The target was the ribosomal processing cysteine protease Prp from a Bacillota bacterium, with this sequence: MIEIKIFRDEQSILGFSASGHSDFSERGSDIVCSAISALSQTALLSLDKVAGVAPEWKRKDGLLECRLPADVVQGRFVICQVIFKTILTGIENIAGQYPDFVKVSNEEV

The starting design was a minibinder of 85 residues: SDSDSDDSSRFRSILRNFARAVRRSFRELRRLIRDSDDNSDELRSAYSSLKSQLKSAFSSMASTFHSVTGEDADDLEDEFDDALA

Backbone model:
């Protein structure tokens, strides 16, 4: 089970975490895990390369966590919201198609 | 493999829905560029950079799909490139 947590402040997205492993050996497992990994890493890279924002992040076996820093100026914050909305819509669609393998939850921060 | 046809169809749907999400996001970026005088150069730079990053993400997912299923996603890659246009 892969668990995606979206860190929110009302309508704003402040970050996300992706944790767990695909522990099923069935078909689709490699595709789902690869897609979640690609989207998650793209979000992290895009915050830096596109928005010019250095996220607070950590990566361990089975966990990636990414949070916006506290001091993001409004112009960059808007770009961060577009990045998150695009990536997390993709992740939510995967969870909708593979609900036994991927779950998404929201956490107010 | 024939036994994986449901997963192939589901993953093709994932790729297509991602392309549609990207199209919506670039429509939003274009609108923000039009509506924001102070941020327009920064937003235009972000537009170009995000196009590259999202194309890389899509290509990675399509490549994995091809590796696992043996099917190509060239039609969906074309749809994705149109979303970035």

The site was a largely helical face of Prp. At one end lay the target's I31, A35 and I94, beside Q97 and the loop residue Y98. Its L39, T42 and T86 occupied the middle, and V50, V78, I79 and V82 formed a nonpolar patch at the other end. The binder laid two helices across this face. All structures and binding changes described here came from computation, and none was checked by measurement.

## Variant 1: S49D

S49D, in the binder's second helix, left predicted binding essentially unchanged. Serine had rested against the target's V50, and aspartate did the same. The new charge formed no salt bridge with the target's nearby K49, and the starting design remained the incumbent, the best so far.

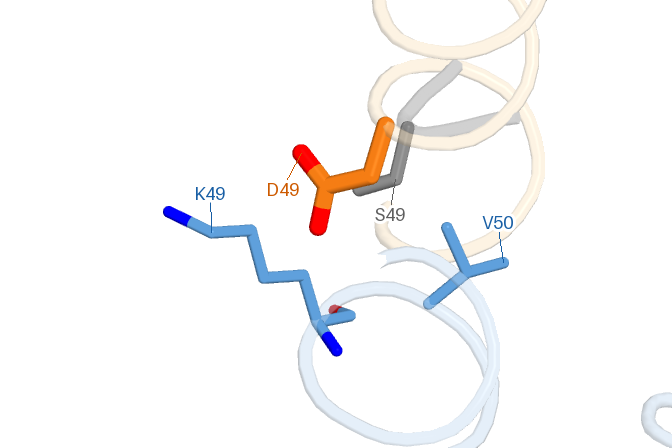
S49D beside the target's K49 and V50, with the old side chain in gray, the new one in orange and target residues in blue. Throughout, dashed lines are the polar contacts of just the one model drawn; the text counts only contacts that most of the models share.

## Variant 2: V22F

V22F, in the first helix, brought a large predicted loss. Valine had only grazed the target's T86, yet with phenylalanine the binder could not be placed with confidence. The ring may have been too bulky for this spot, and valine stayed.

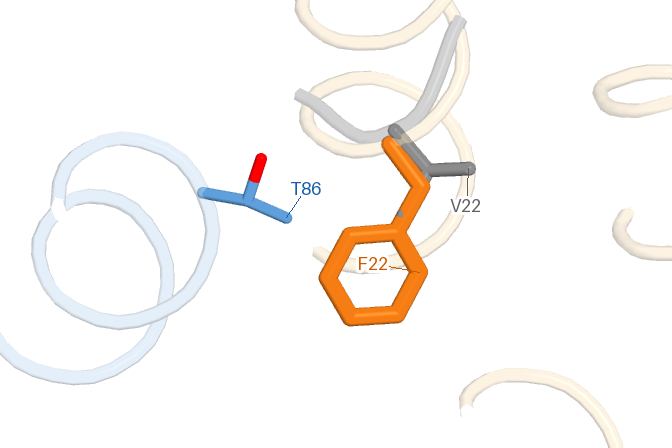
V22F with the target's T86.

## Variant 3: V68H

With V68H, in the second helix, the binder was predicted to bind more tightly. Histidine leaned on the target's I31, as valine had, while the binder's T64 lost its hydrogen bond to the target's S34. A partly polar ring might suit this edge of the site, but the contacts did not explain the gain. This variant became the incumbent.

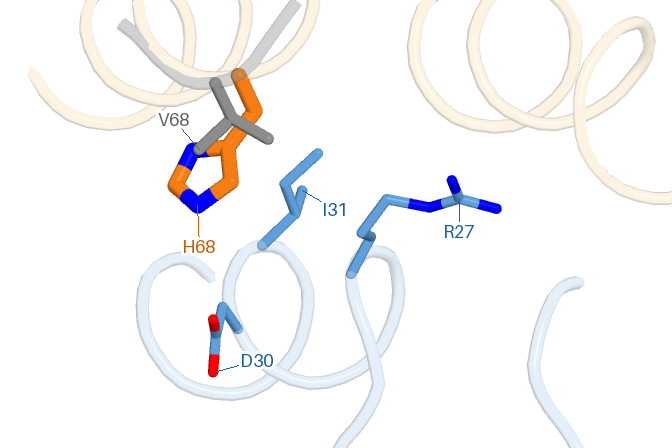
V68H near the target's R27, D30 and I31.

## Variant 4: S60F

S60F was computed to be neutral. In the second helix, serine had scarcely reached the target's A38, whereas phenylalanine lay against both S34 and A38. Covering more surface did not bring an advantage here, and the mutation was set aside.

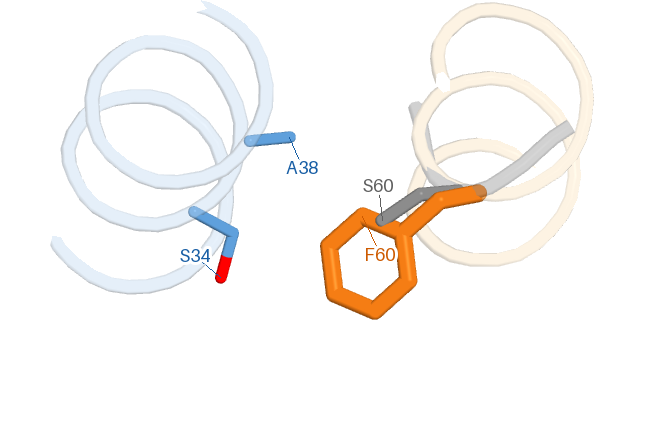
S60F with the target's S34 and A38.

## Variant 5: A21L

A21L made no appreciable difference to predicted binding. This first-helix alanine had touched the target's T89, and leucine extended the contact to T86. There was apparently room for a larger side chain but no need for one, so the incumbent stood.

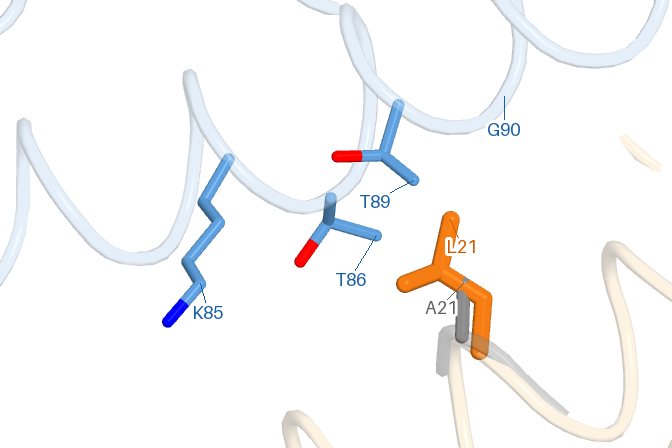
A21L among the target's K85, T86, T89 and G90.

## Variant 6: L32I

Predicted binding held level with L32I. In the incumbent, this first-helix leucine only brushed the target's V78 and V82, while isoleucine settled against V78. The two isomers seemed equally suited to the nonpolar patch, and leucine was retained.

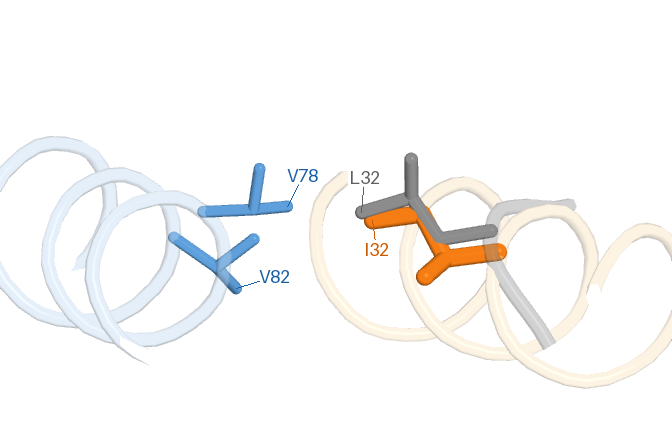
L32I with the target's V78 and V82.

## Variant 7: V22Q

The V22Q variant was predicted to bind far more weakly. Glutamine kept no consistent contact with the target, giving up even valine's light touch on T86. Since both an aromatic and a polar replacement had fared badly, the position probably needed a compact nonpolar residue, perhaps to support the binder's own fold. Valine again stayed.

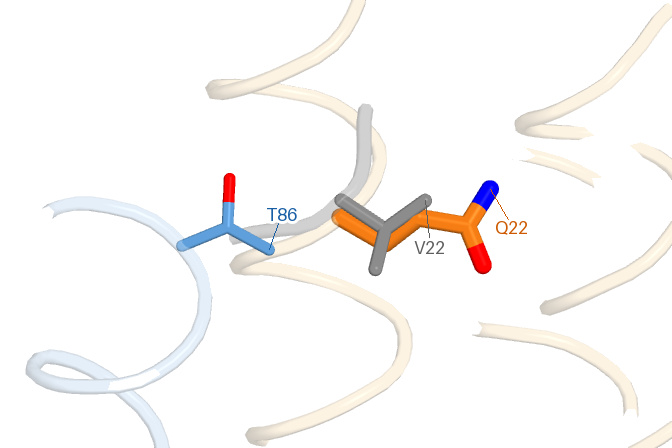
V22Q with the target's T86.

## Variant 8: I14M

I14M was computed to be strongly unfavorable. From the first helix, isoleucine had nestled against the target's I94, Q97 and Y98. Methionine kept I94 and Y98 but missed Q97, and the binder's F11 came away from the target's A35. Both residues are hydrophobic, so the branched, less flexible shape of isoleucine was probably what mattered. It was kept.

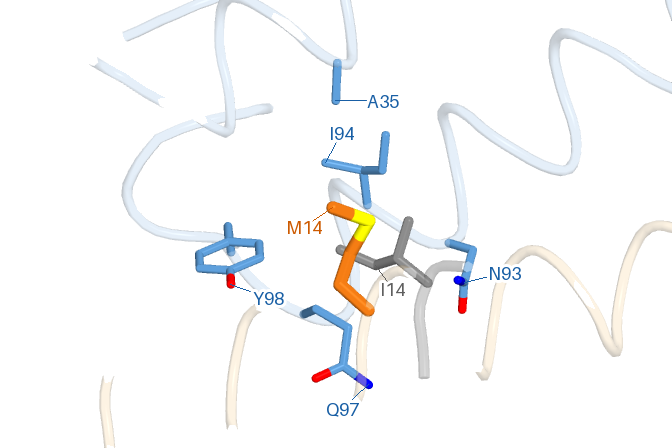
I14M among the target's A35, N93, I94, Q97 and Y98.

## Variant 9: D7H

D7H, in the first helix, produced a predicted gain. Aspartate had hardly met the target's Y98. Histidine lay against it and hydrogen-bonded to it through both side chain and backbone. A ring that can both pack and hydrogen-bond is a natural partner for tyrosine, and this apparently outweighed the loss of a hydrogen bond between the binder's N17 and the target's N93. The new incumbent carried D7H and V68H.

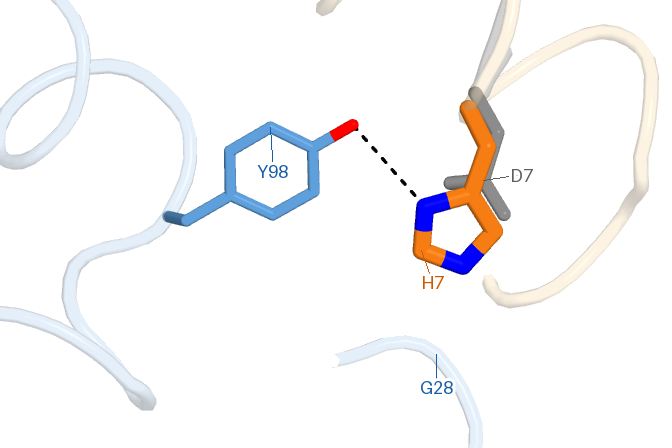
D7H beside the target's G28 and Y98.

## Variant 10: F11E

A large predicted loss followed F11E. This first-helix phenylalanine had covered the target's I31 and A35. With glutamate the binder shifted, and the new side chain met the target's R27, G28 and I31, hydrogen-bonding to the G28 backbone.

The binder's I14 and N17 found new contacts, but its H7 lost packing and a hydrogen bond with the target's Y98, and its R10 lost a hydrogen bond to the Q97 backbone. Putting a charge in place of a ring on a nonpolar surface probably unseated this end of the interface. The mutation was dropped.

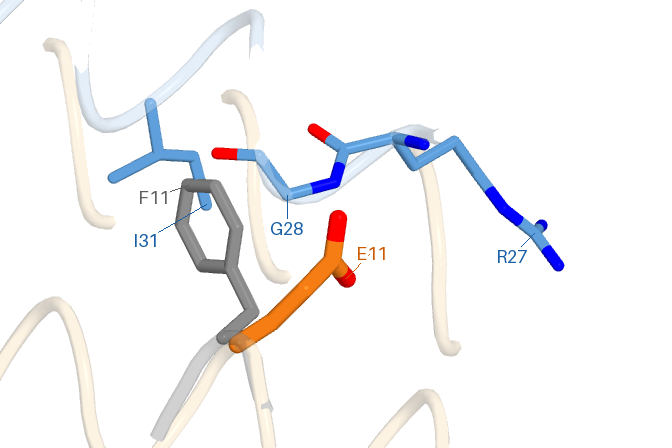
F11E with the target's R27, G28 and I31, the old binder laid onto the new pose.

## Variant 11: Q53M

Q53M gave neither a predicted gain nor a loss. In the second helix, glutamine had rested on the target's S46, whereas methionine reached L45 and K49. A side chain of similar length could apparently serve without the amide, and the incumbent was unchanged.

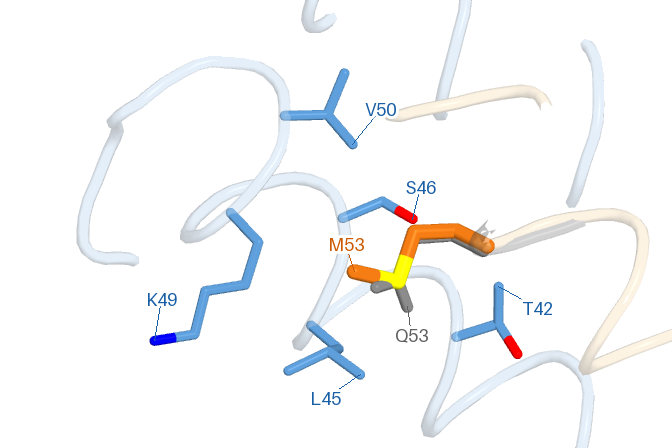
Q53M among the target's T42, L45, S46, K49 and V50.

## Variant 12: F11M

F11M was computed to be unfavorable, though less so than F11E. Methionine held the target's I31 but not A35. The binder's H7 gained contact with I31, while its T64 and F65 lost theirs, and its S25 no longer lay against the target's T86. Hydrophobicity alone seemed a poor substitute for the broad ring, so phenylalanine remained.

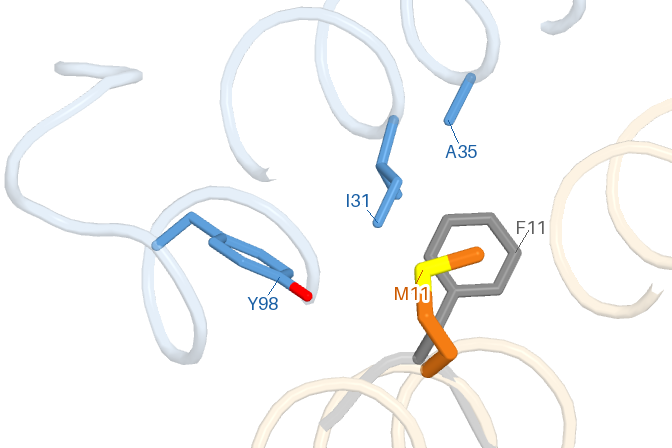
F11M with the target's I31, A35 and Y98.

## Variant 13: L43K

With L43K, in the second helix, the binder was predicted to bind much more weakly. Leucine had sat against the target's I79, but lysine found no lasting partner. Farther off, the binder's R10 lost its packing with the target's Q97, and F65 with I31. A charged side chain was probably a poor match for the nonpolar patch, and it was not adopted.

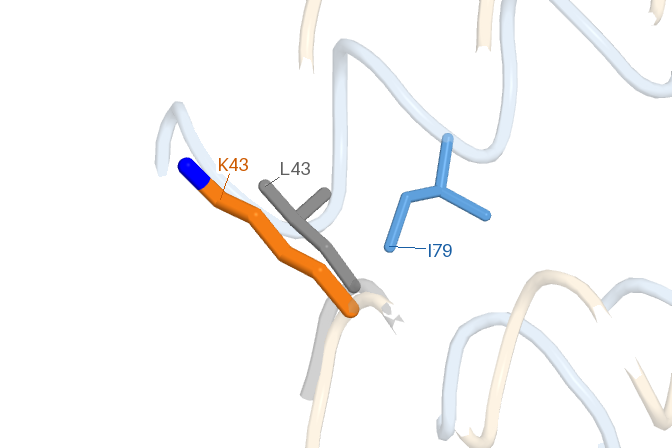
L43K with the target's I79.

## Variant 14: H7N

H7N led to a large predicted loss. Asparagine preserved the backbone hydrogen bond to the target's Y98, but neither the side-chain bond nor the packing. The binder's R10 also let go of the target's Q97, and F65 of I31. Together with the earlier aspartate, this suggested that a small polar group could not do the work of the ring. Histidine stayed.

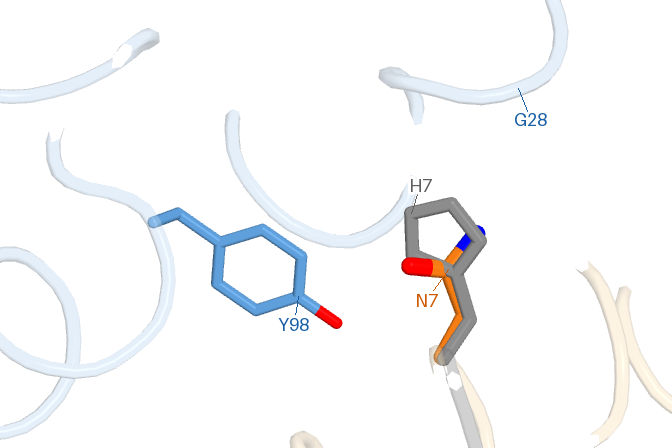
H7N beside the target's G28 and Y98.

## Variant 15: L50Y

The L50Y variant was predicted to bind more weakly. This second-helix leucine had touched the target's V50. Tyrosine kept that contact, reached I83 and hydrogen-bonded to T86, and the binder's H7 gained contact with the target's I31. However, the binder's L54 lost its hold on T86. The ring may have crowded its neighbor or buried a hydroxyl at some cost, and leucine was kept.

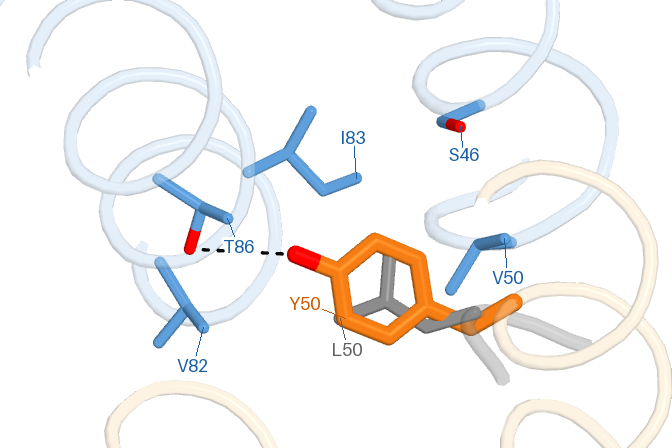
L50Y among the target's S46, V50, V82, I83 and T86.

## Variant 16: L54P

L54P was computed to be highly unfavorable. Leucine had lain against the target's T86, and with proline no reliable binding arrangement emerged. Proline lacks the backbone hydrogen that helical bonding requires, so it probably disrupted the second helix as well as removing a contact. The incumbent stood.

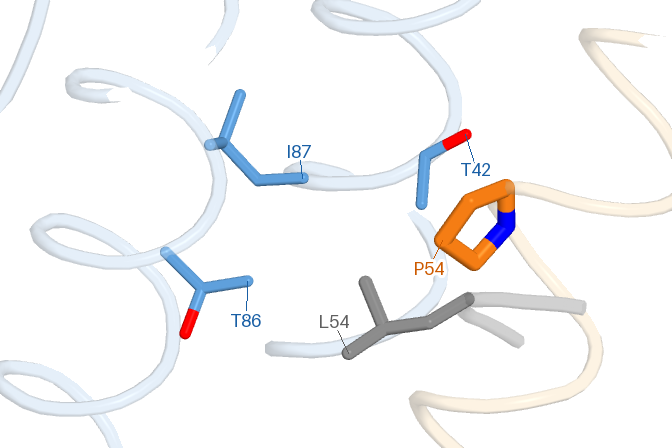
L54P with the target's T42, T86 and I87.

## Variant 17: Q53A

For Q53A, the predicted loss was large. Where glutamine had rested on the target's S46, alanine only skimmed T42 and S46. Because methionine had been tolerated, reach seemed to matter more than polarity here. Glutamine was retained.

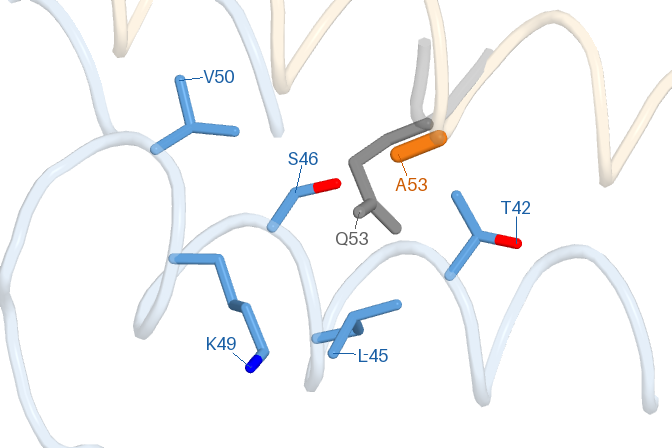
Q53A among the target's T42, L45, S46, K49 and V50.

## Variant 18: N17G

N17G, in the first helix, resulted in a predicted loss. Asparagine's packing against the target's N93 gave way to a backbone hydrogen bond. The binder's S13 gained contact with the target's Q97 and its E28 formed a salt bridge with K85, while its F65 left I31. The missing side chain and glycine's tendency to loosen helices probably outweighed those additions, and asparagine stayed.

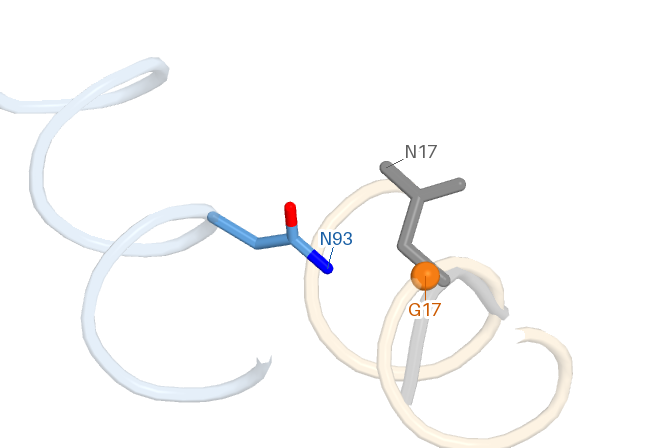
N17G with the target's N93.

## Variant 19: L43Y

L43Y was computed to be favorable. Leucine had met only the target's I79, whereas tyrosine spread across G75, V78 and I79, and the binder's E42 also came against I79. Glycine leaves open space on a helix surface, which the flat ring plausibly filled while covering the nonpolar residues that lysine had failed to hold. This variant became the incumbent.

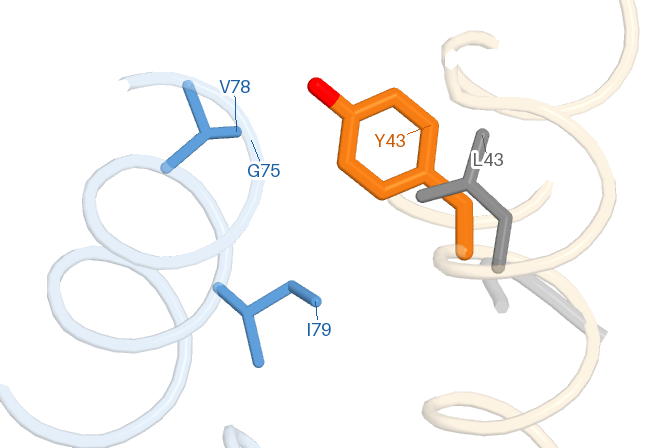
L43Y with the target's G75, V78 and I79.

## The final design

The best design overall combined D7H, L43Y and V68H: SDSDSDHSSRFRSILRNFARAVRRSFRELRRLIRDSDDNSDEYRSAYSSLKSQLKSAFSSMASTFHSHTGEDADDLEDEFDDALA

It was predicted to bind far more tightly than the starting design, and its interface was modelled with confidence.

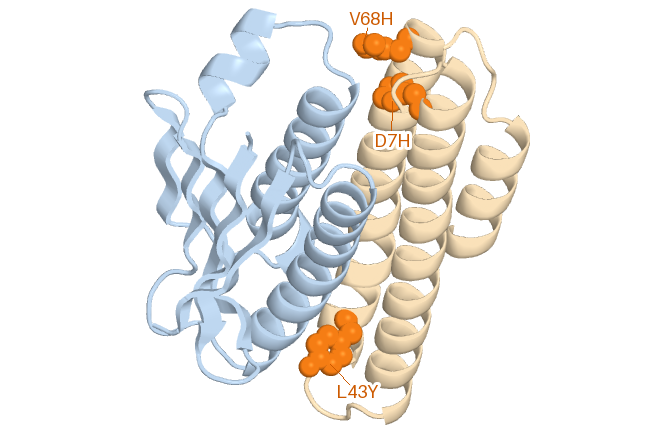
The whole final complex, with the target in pale blue, the binder in pale orange and side chains that differ from the start as orange spheres.

## What Prp wanted from a binder

Around the target's I31, A35, I94 and Y98, the predictions favored well-fitted rings and branches: histidine at binder position 7, phenylalanine at 11, isoleucine at 14 and, for less clear reasons, histidine at 68. At the other end, they favored tyrosine at 43 over the target's G75, V78 and I79.

In between, they favored asparagine at binder position 17, a compact valine at 22, leucines at 50 and 54, and a long side chain at 53. The binder's F18 and M61, against the target's L39, also contributed contacts but were never varied. Positions 21, 32, 49 and 60 accepted the changes tried without predicted benefit.

The predictions argued against charges facing the nonpolar patches, proline or glycine at the helical positions tested, extra bulk at 22 or 50, and methionine at 11 or 14. Added contacts alone did not ensure a predicted gain, and the clearest case for enlarging a side chain was a ring that matched the surface beneath it.